Biochemist: The target is a DUF4286 domain-containing protein from an unclassified Prevotella: MILLNTSFHLDSVLRDEFLSWINDVYKPAISSSGNFSDFLFARILEEVGQGVDAYCFQCRSASESDAKDWRDNAGVKLMSSFARRFPERVVYFTTLMEIL

The starting binder is a nanobody, numbered sequentially along its chain: QVQLVESGGGLVQTGGSLRLSCAASGRTKFIQVIGWFRQAPGKEREFVSSIELSKGSTFYANSVKGRFTISRDNAKNTVYLQMNSLKAEDTAVYYCAAGLFSWLPHTDPESYKYWGQGTQVTVSS

In silico complex, binder last:
């Protein structure tokens, strides 16, 4: 079982725009692919910098290849599209993990 | 966009010391880790040392542990690498690098998004 985790660090002022994008764009898109389950979206409480908010979006996949395909294709396109709306104010990183 | 500028390289005798500086400018608020890497001719870039900017935690490659010290200036966007007891094997171009996620492996160059141009360190006998 694969855990797909995307970490986001963004300007704190972008909170509302980011939450809307997660709920209205990203989560619907990854859910509709049919390859992922057990979605979790959380704010990271550990401080990562002044004026910076941190979040993670997690989900599970039975297939490492499906997780890699999402990360490298549809997922990166969605992330890039959001980041381009706010140049140099959003950074993200996707980590694939095996659940032991 | 972040710019990293190294300084402090040069020629030094075996057993000598040098202090490298890495000055960060631009949109530095997302930087979480500064790392030092080095590359000798014909070799791959290797990890030397890193520091997490929030907690101040430091990490060292085994080959430099006890001889090199990484530190930061709290008032400036500058990280230092104090290199003592230098050996011929320390001869390389030294690069500083900035990572945006401190939990990524510090020893992996792909963990770092921004890189300096490098500064030459030459240790002569």
């Amino acid at each position: 079982m694969i855990l797909l985790n995307t970490s986001f660090h963004l300007d704190s002022v972008l909170r509302d725009e980011f939450l809307s994008w997660i709920n209205d764009v990203y989560k619907p898109a990854i859910s509709s692919s049919g390859n992922f389950s057990d979605f979790l979206f959380a704010r990271i409480l550990e401080e990562v910098g002044q004026g910076v908010d941190a979040y993670c979006f997690q989900c599970r996949s039975a297939s490492e290849s499906d997780a890699k395909d999402w990360r490298d294709n549809a997922g990166v396109k969605l992330m890039s599209s959001f980041a381009r709306r706010f140049p140099e104010r959003v950074v993200y990183f996707t980590t694939l993990m095996e659940i032991l | 966009q972040v710019q990293l500028v190294e300084s402090g390289g040069g020629l030094v005798q075996t057993g000598g010391s040098l202090r490298l500086s890495c000055a960060a400018s631009g949109r530095t608020k997302f930087i979480q880790v500064i790392g030092w890497f080095r590359q000798a001719p014909g070799k791959e870039r290797e990890f030397v040392s890193s520091i997490e900017l929030s907690k101040g935690s430091t990490f060292y490659a085994n080959s430099v542990k006890g001889r090199f010290t990484i530190s930061r200036d709290n008032a400036k966007n500058t990280v230092y690498l104090q290199m003592n007891s230098l050996k011929a094997e320390d001869t390389a171009v030294y690069y500083c690098a900035a990572g945006l996620f401190s939990w990524l492996p510090h020893t992996d160059p792909e963990s770092y998004k921004y890189w300096g141009q490098g500064t030459q360190v030459t240790v002569s006998s």

Where do they meet?

Structural biologist: On the target strands carrying Ser7 to Asp11 and Val90 to Phe93, plus the loops around Val48 and Glu88. Every structure and outcome here is computed, and none rests on a binding measurement. Each variant is compared with the baseline, the best design so far. Replaced residues always belong to the binder, and their contact partners to the target.

Biochemist: Ser54 in CDR2 has no steady contact. Would Ser54Val be an upgrade?

Structural biologist: Yes, a predicted upgrade, and it becomes the baseline. Valine rests against Glu47 and Val48, probably adding nonpolar contact that serine cannot supply. The binder's Gln32 also reaches His9.

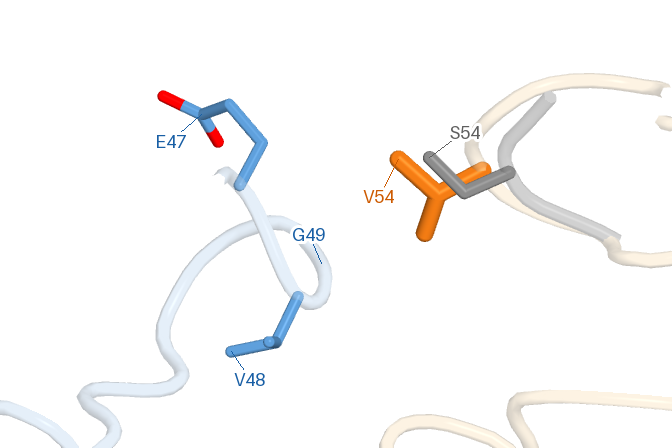
Ser54Val near target Glu47, Val48 and Gly49, with the old side chain gray, the new one orange and target residues blue. Dashes in these pictures mark polar contacts in a single prediction; the description keeps to bonds found in a majority of the models.

Biochemist: Arg27 in CDR1 lies against Glu88, while Gly99 in CDR3 has no lasting partner. What do Arg27Ile and Gly99Leu do together?

Structural biologist: Predicted binding strengthens, so both stay. Ile27 still touches Glu88, Leu99 finds no partner, and the binder's Gln32 leaves His9. These contacts don't explain the gain.

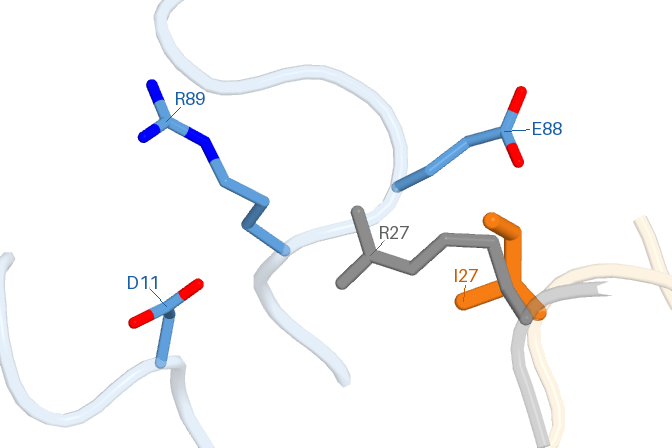
Arg27Ile beside target Asp11, Glu88 and Arg89.

Biochemist: Phe30 in CDR1 nestles among His9, Leu10, Val52, Arg89 and Val91, and Ile27 touches Glu88. Does Ile27Thr with Phe30Asp hurt or help?

Structural biologist: It hurts predicted binding badly, leaving no reliable pose. Burying aspartate among largely nonpolar groups is plausibly costly, though threonine may contribute.

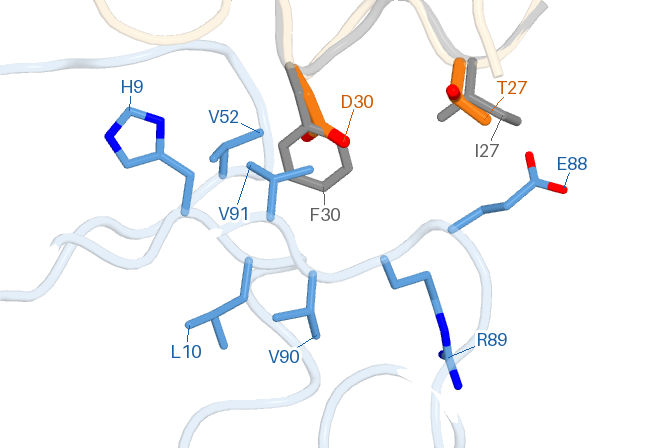
Phe30Asp and Ile27Thr overlaid on the baseline pose, near target Leu10, Val52, Glu88 and Val91.

Biochemist: Trp103 and Leu104 in CDR3 both lean on Phe93. Are Phe30Leu, Trp103Pro and Leu104Gly together a good idea?

Structural biologist: A bad one: modelled binding drops sharply, and placement becomes uncertain. Proline and glycine could strip the cover from Phe93 and reshape the loop, but no replacement is isolated.

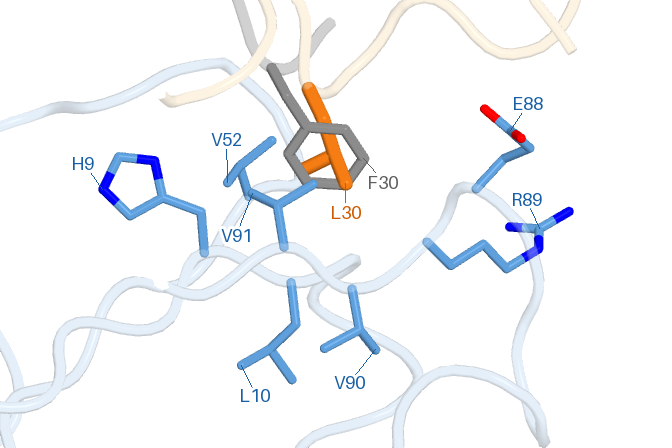
Phe30Leu among target His9, Leu10, Val52 and Val91.

Biochemist: Phe101 in CDR3 spans Ser7, His9, Val91, Tyr92 and Phe93. How does Phe101Gln with Phe30Lys change binding?

Structural biologist: It severely erodes predicted binding, with no dependable pose. Two extensively packed rings give way to polar side chains, and either loss might suffice.

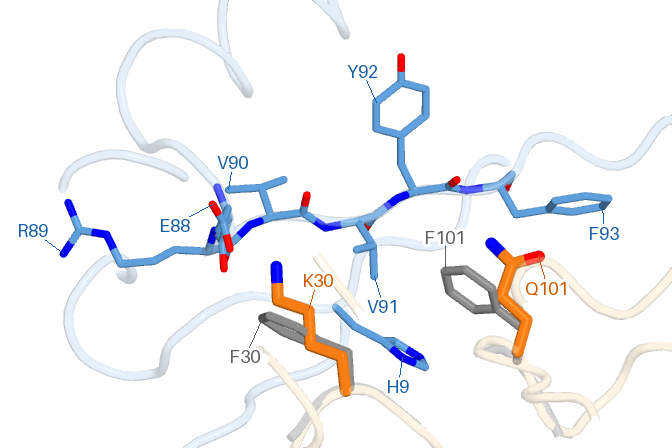
Phe30Lys and Phe101Gln overlaid on the baseline pose, near target His9, Val91, Tyr92 and Phe93.

Biochemist: Is Phe30Lys alone, in the pocket by Leu10 and Val52, an upgrade or a downgrade?

Structural biologist: A large predicted downgrade, again without a trustworthy pose. This replacement is enough by itself, probably because the pocket poorly accommodates a charge.

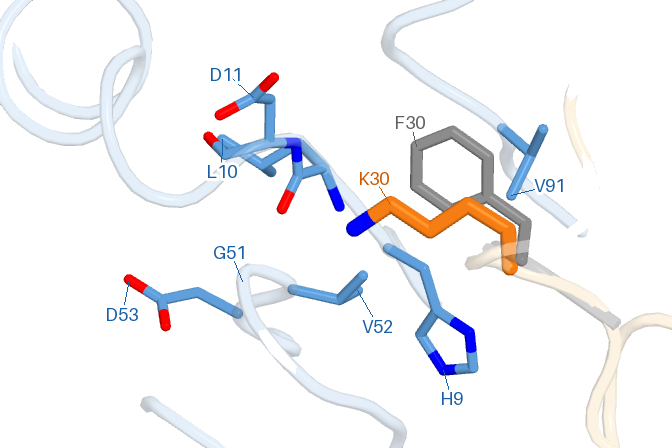
Phe30Lys overlaid on the baseline pose, near target His9, Leu10, Val52 and Val91.

Biochemist: Leu100 in CDR3 touches Val91, Phe101 lies across the strands, and Leu104 meets Phe93. Would Leu100Arg, Phe101Tyr and Leu104Phe improve things?

Structural biologist: No, expected binding is far weaker, and no convincing pose emerges. Added charge or bulk might disrupt the fit, but I can't apportion blame.

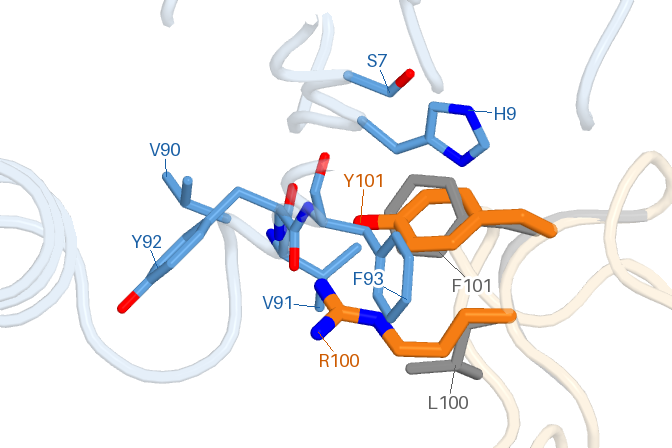
Phe101Tyr and Leu100Arg overlaid on the baseline pose, near target Ser7, His9, Val91 and Phe93.

Biochemist: With Phe30 in its pocket and Leu100 against Val91, what follows from Phe30Leu plus Leu100Tyr?

Structural biologist: Stronger computed binding, and a new baseline. Leu30 keeps most pocket contacts, trading His9 for Val90. Tyr100 touches Val91 and makes a backbone hydrogen bond to His9, while the binder's Tyr114 now packs against and hydrogen-bonds to Glu88. The pair may seat both loops better.

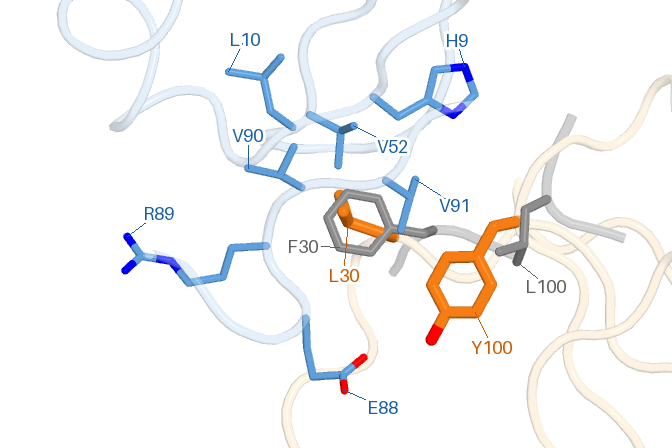
Phe30Leu and Leu100Tyr near target His9, Leu10, Val52, Glu88 and Val91.

Biochemist: Tyr100 holds His9 and Val91, while Lys113 in CDR3 only grazes Val91. Does Tyr100Arg with Lys113Trp help or hurt?

Structural biologist: It hurts greatly in the prediction. Arg100 keeps both contacts and Trp113 makes no steady ones, so the cause is unclear. Arginine may be a poor substitute for a ring beside Val91.

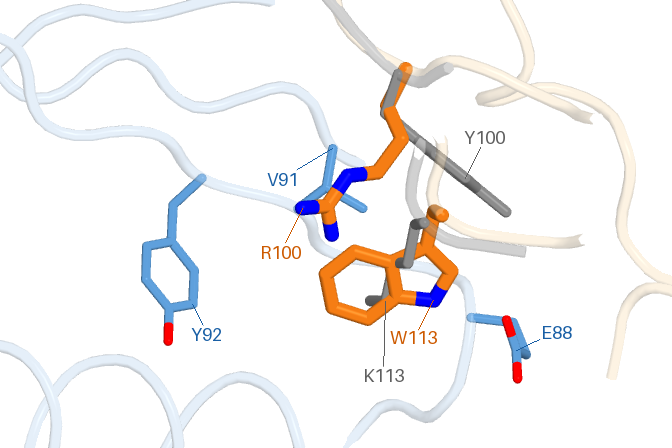
Tyr100Arg and Lys113Trp near target Glu88, Val91 and Tyr92.

Biochemist: Leu30 sits among Leu10, Val52, Arg89, Val90 and Val91. Leu30Tyr: good idea or bad?

Structural biologist: Bad; predicted affinity falls steeply. Tyrosine hydrogen-bonds to the backbones of Asp11 and Arg89, but the binder's Lys29 loses its packing on Asp11, and its Tyr114 lets go of Glu88. Since phenylalanine fits here, the extra hydroxyl may be shifting the binder.

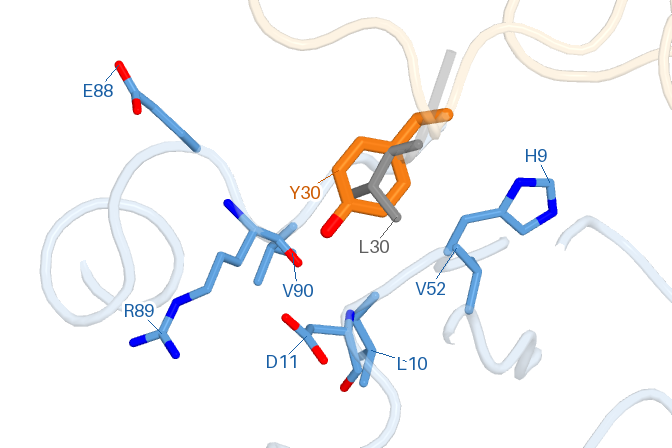
Leu30Tyr among target Leu10, Asp11, Val52 and Arg89.

Biochemist: How does Phe101Arg alone, at the position stretching from Ser7 to Phe93, affect binding?

Structural biologist: It erodes modelled binding drastically, and no pose is credible. That patch apparently wants a flat, nonpolar ring over it rather than a flexible, charged chain.

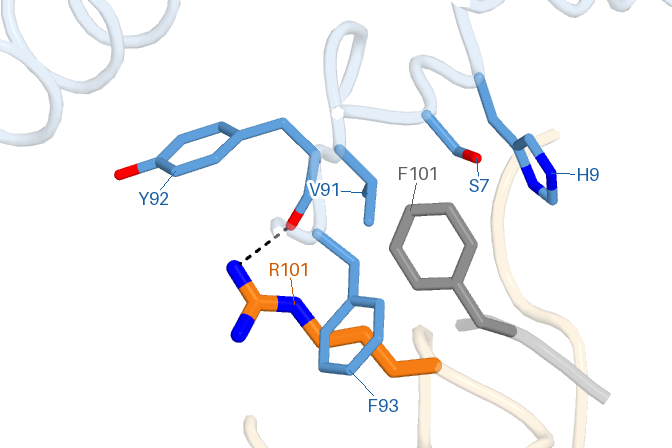
Phe101Arg beside target Ser7, His9, Val91, Tyr92 and Phe93.

Biochemist: Trp103 rests on Phe93. Is Trp103Leu a step up or down?

Structural biologist: A predicted step down. Leucine makes no steady contact, and the binder's Tyr100 loses its backbone bond to His9. The larger ring probably both reaches Phe93 and braces CDR3.

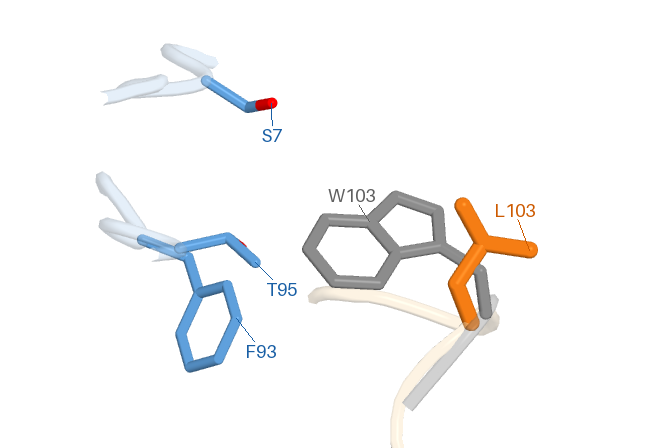
Trp103Leu near target Ser7, Phe93 and Thr95.

Biochemist: Suppose Leu30Lys, Tyr100Phe and Leu104Ile come together, altering the pocket residue and the contacts with Val91 and Phe93. An upgrade?

Structural biologist: No, a major predicted downgrade, with no settled pose. Lysine at 30 is the likely culprit, given its earlier effect alone, so we learn little about the other two.

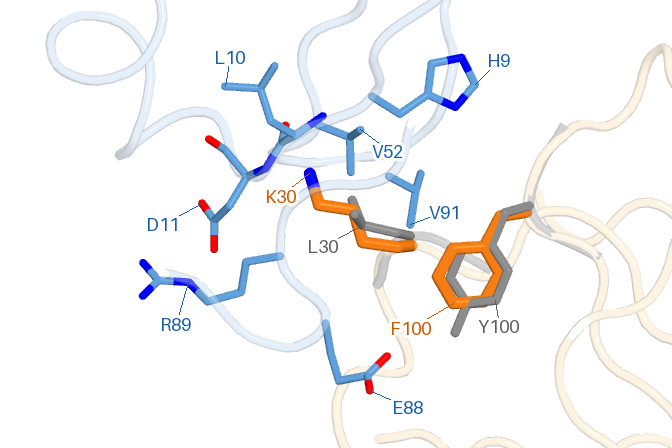
Leu30Lys and Tyr100Phe overlaid on the baseline pose, near target Leu10, Val52, Glu88 and Val91.

Biochemist: Ile27 now touches Glu88 and Arg89. What is the consequence of Ile27Val?

Structural biologist: Predicted binding is about unchanged, and isoleucine stays. Valine keeps Glu88 but loses Arg89, suggesting that second contact matters little.

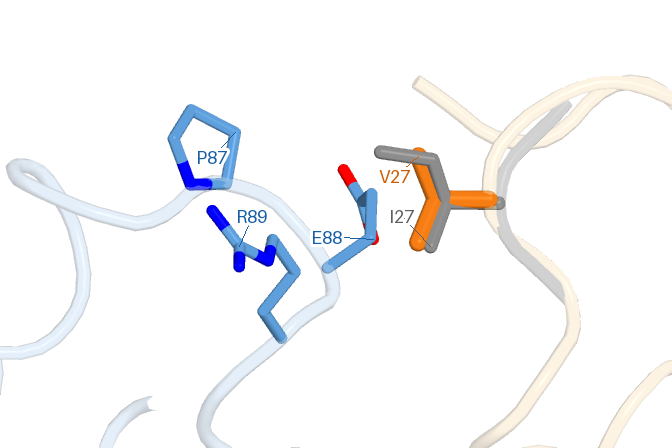
Ile27Val beside target Pro87, Glu88 and Arg89.

Biochemist: Gln32 in CDR1 hydrogen-bonds to the Val48 backbone, and Tyr114 in CDR3 to Glu88. Does Gln32Leu with Tyr114Ser hurt or help?

Structural biologist: It hurts, by prediction. Leu32 merely brushes His9 and Val48, Ser114 has no steady partner, and the binder's Val54 leaves Val48. New backbone bonds from its Val2 and Ile27 to Glu88 evidently don't compensate.

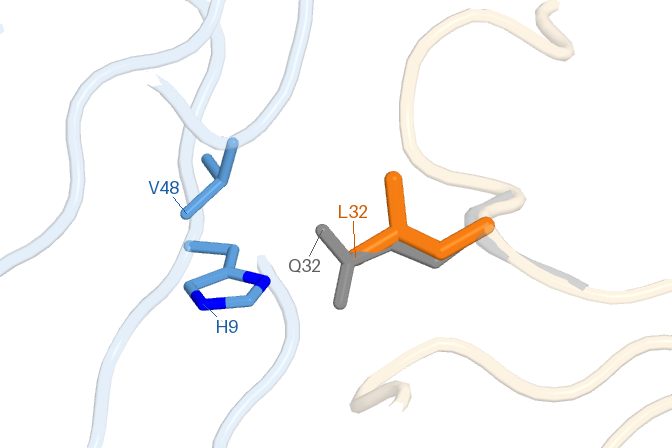
Gln32Leu near target His9 and Val48.

Biochemist: And Tyr114Leu alone, replacing that partner of Glu88: good idea or bad?

Structural biologist: Neither, really; computed binding holds roughly steady, so the baseline stands. Leucine loses Glu88, but the same two backbone bonds appear and may offset that. This hints that Gln32 mattered in the previous variant, although serine and leucine needn't behave alike.

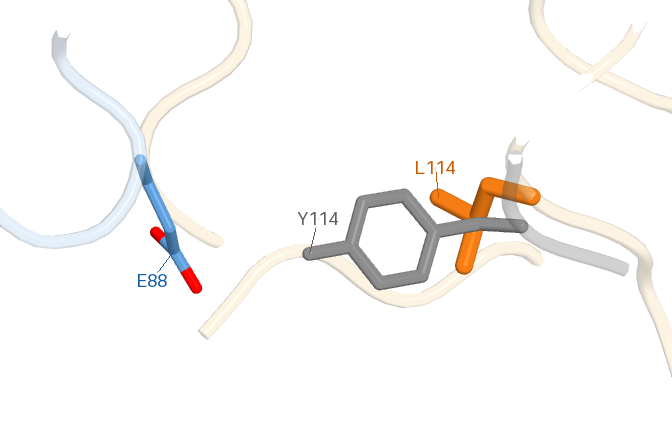
Tyr114Leu near target Glu88.

Biochemist: Ser57 in CDR2 has no regular partner, Leu104 touches Phe93, and Tyr114 holds Glu88. How do Ser57Asn, Leu104Arg and Tyr114Arg change binding?

Structural biologist: They boost predicted binding, and all three enter the baseline. Arg114 forms a salt bridge with Glu88, Arg104 still lies on Phe93, and Asn57 stays unengaged. The binder's Val2 gains a backbone bond to Glu88, while its Val54 leaves Val48. Charge pairing is an attractive explanation, but it isn't isolated.

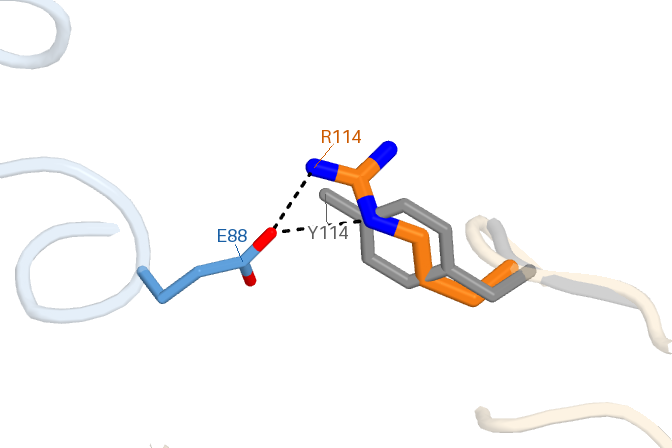
Tyr114Arg near target Glu88.

Biochemist: Tyr100 now hydrogen-bonds to Glu88, besides contacting His9 and Val91. Is Tyr100Leu an upgrade or a downgrade?

Structural biologist: A large predicted downgrade. Leucine keeps His9 and Val91 but cannot make the Glu88 bond, and the binder's Val2 stops packing there. Tyrosine seems valuable for reaching both Val91 and Glu88.

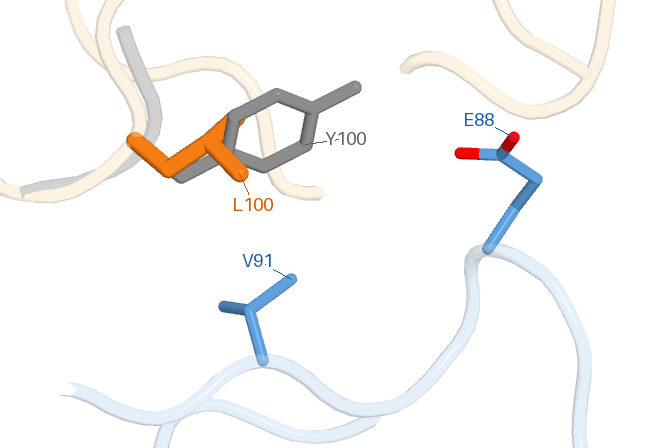
Tyr100Leu near target Glu88 and Val91.

Biochemist: Ile27 lies against Glu88 and Arg89, and Tyr100 links His9, Glu88 and Val91. Would Ile27Arg with Tyr100Ile be an upgrade?

Structural biologist: No, expected binding is much weaker. Arg27 hydrogen-bonds to the Pro87 backbone but sits near the like charge of Arg89. Ile100 retains only Val91. The binder's Gln1 gains a backbone bond to Glu88, while its Val2 and Lys29 lose packing. Repulsion and the missing tyrosine could both contribute.

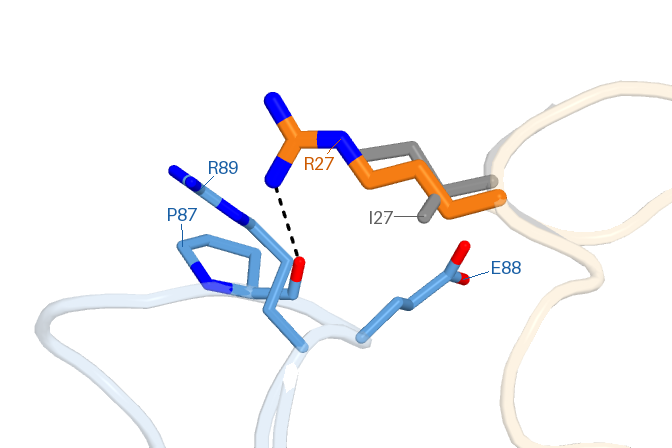
Ile27Arg beside target Pro87, Glu88 and Arg89.

Biochemist: Which design comes out best overall?

Structural biologist: The one carrying Arg27Ile, Phe30Leu, Ser54Val, Ser57Asn, Gly99Leu, Leu100Tyr, Leu104Arg and Tyr114Arg. It has a confidently modelled interface and is predicted to bind far better than the start: QVQLVESGGGLVQTGGSLRLSCAASGITKLIQVIGWFRQAPGKEREFVSSIELVKGNTFYANSVKGRFTISRDNAKNTVYLQMNSLKAEDTAVYYCAALYFSWRPHTDPESYKRWGQGTQVTVSS

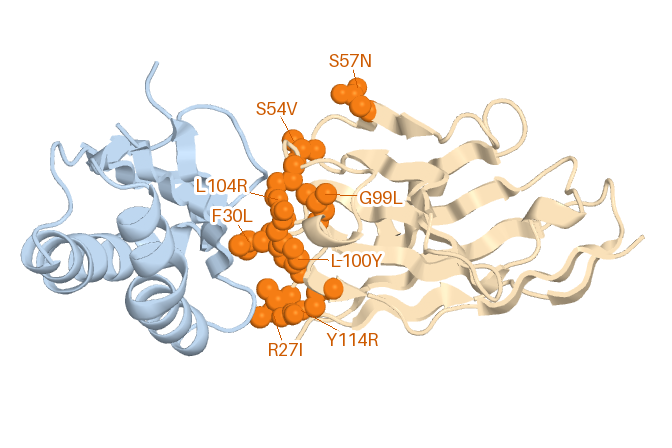
The final complex, with the target pale blue, the binder pale orange and side chains differing from the start as orange spheres.

Biochemist: So what does this target want from a binder?

Structural biologist: The predictions favor a nonpolar core: leucine or phenylalanine at binder position 30, in the pocket by target Leu10, Val52 and Val91; phenylalanine at 101 across the strands; and tryptophan at 103 on Phe93. They also favor tyrosine at 100, linking His9, Val91 and Glu88.

Around that core, the favored design pairs its Lys29 with target Asp11, its Arg114 with Glu88, and its Gln32 with the Val48 backbone, though their separate contributions are uncertain. Isoleucine or valine serves at 27, and valine is preferred to serine at 54.

The predictions argue against charge or tyrosine at 30, arginine at 101, and leucine at 100 or 103. Extra hydrogen bonds are no guarantee of better modelled binding when they come at the expense of neighboring contacts.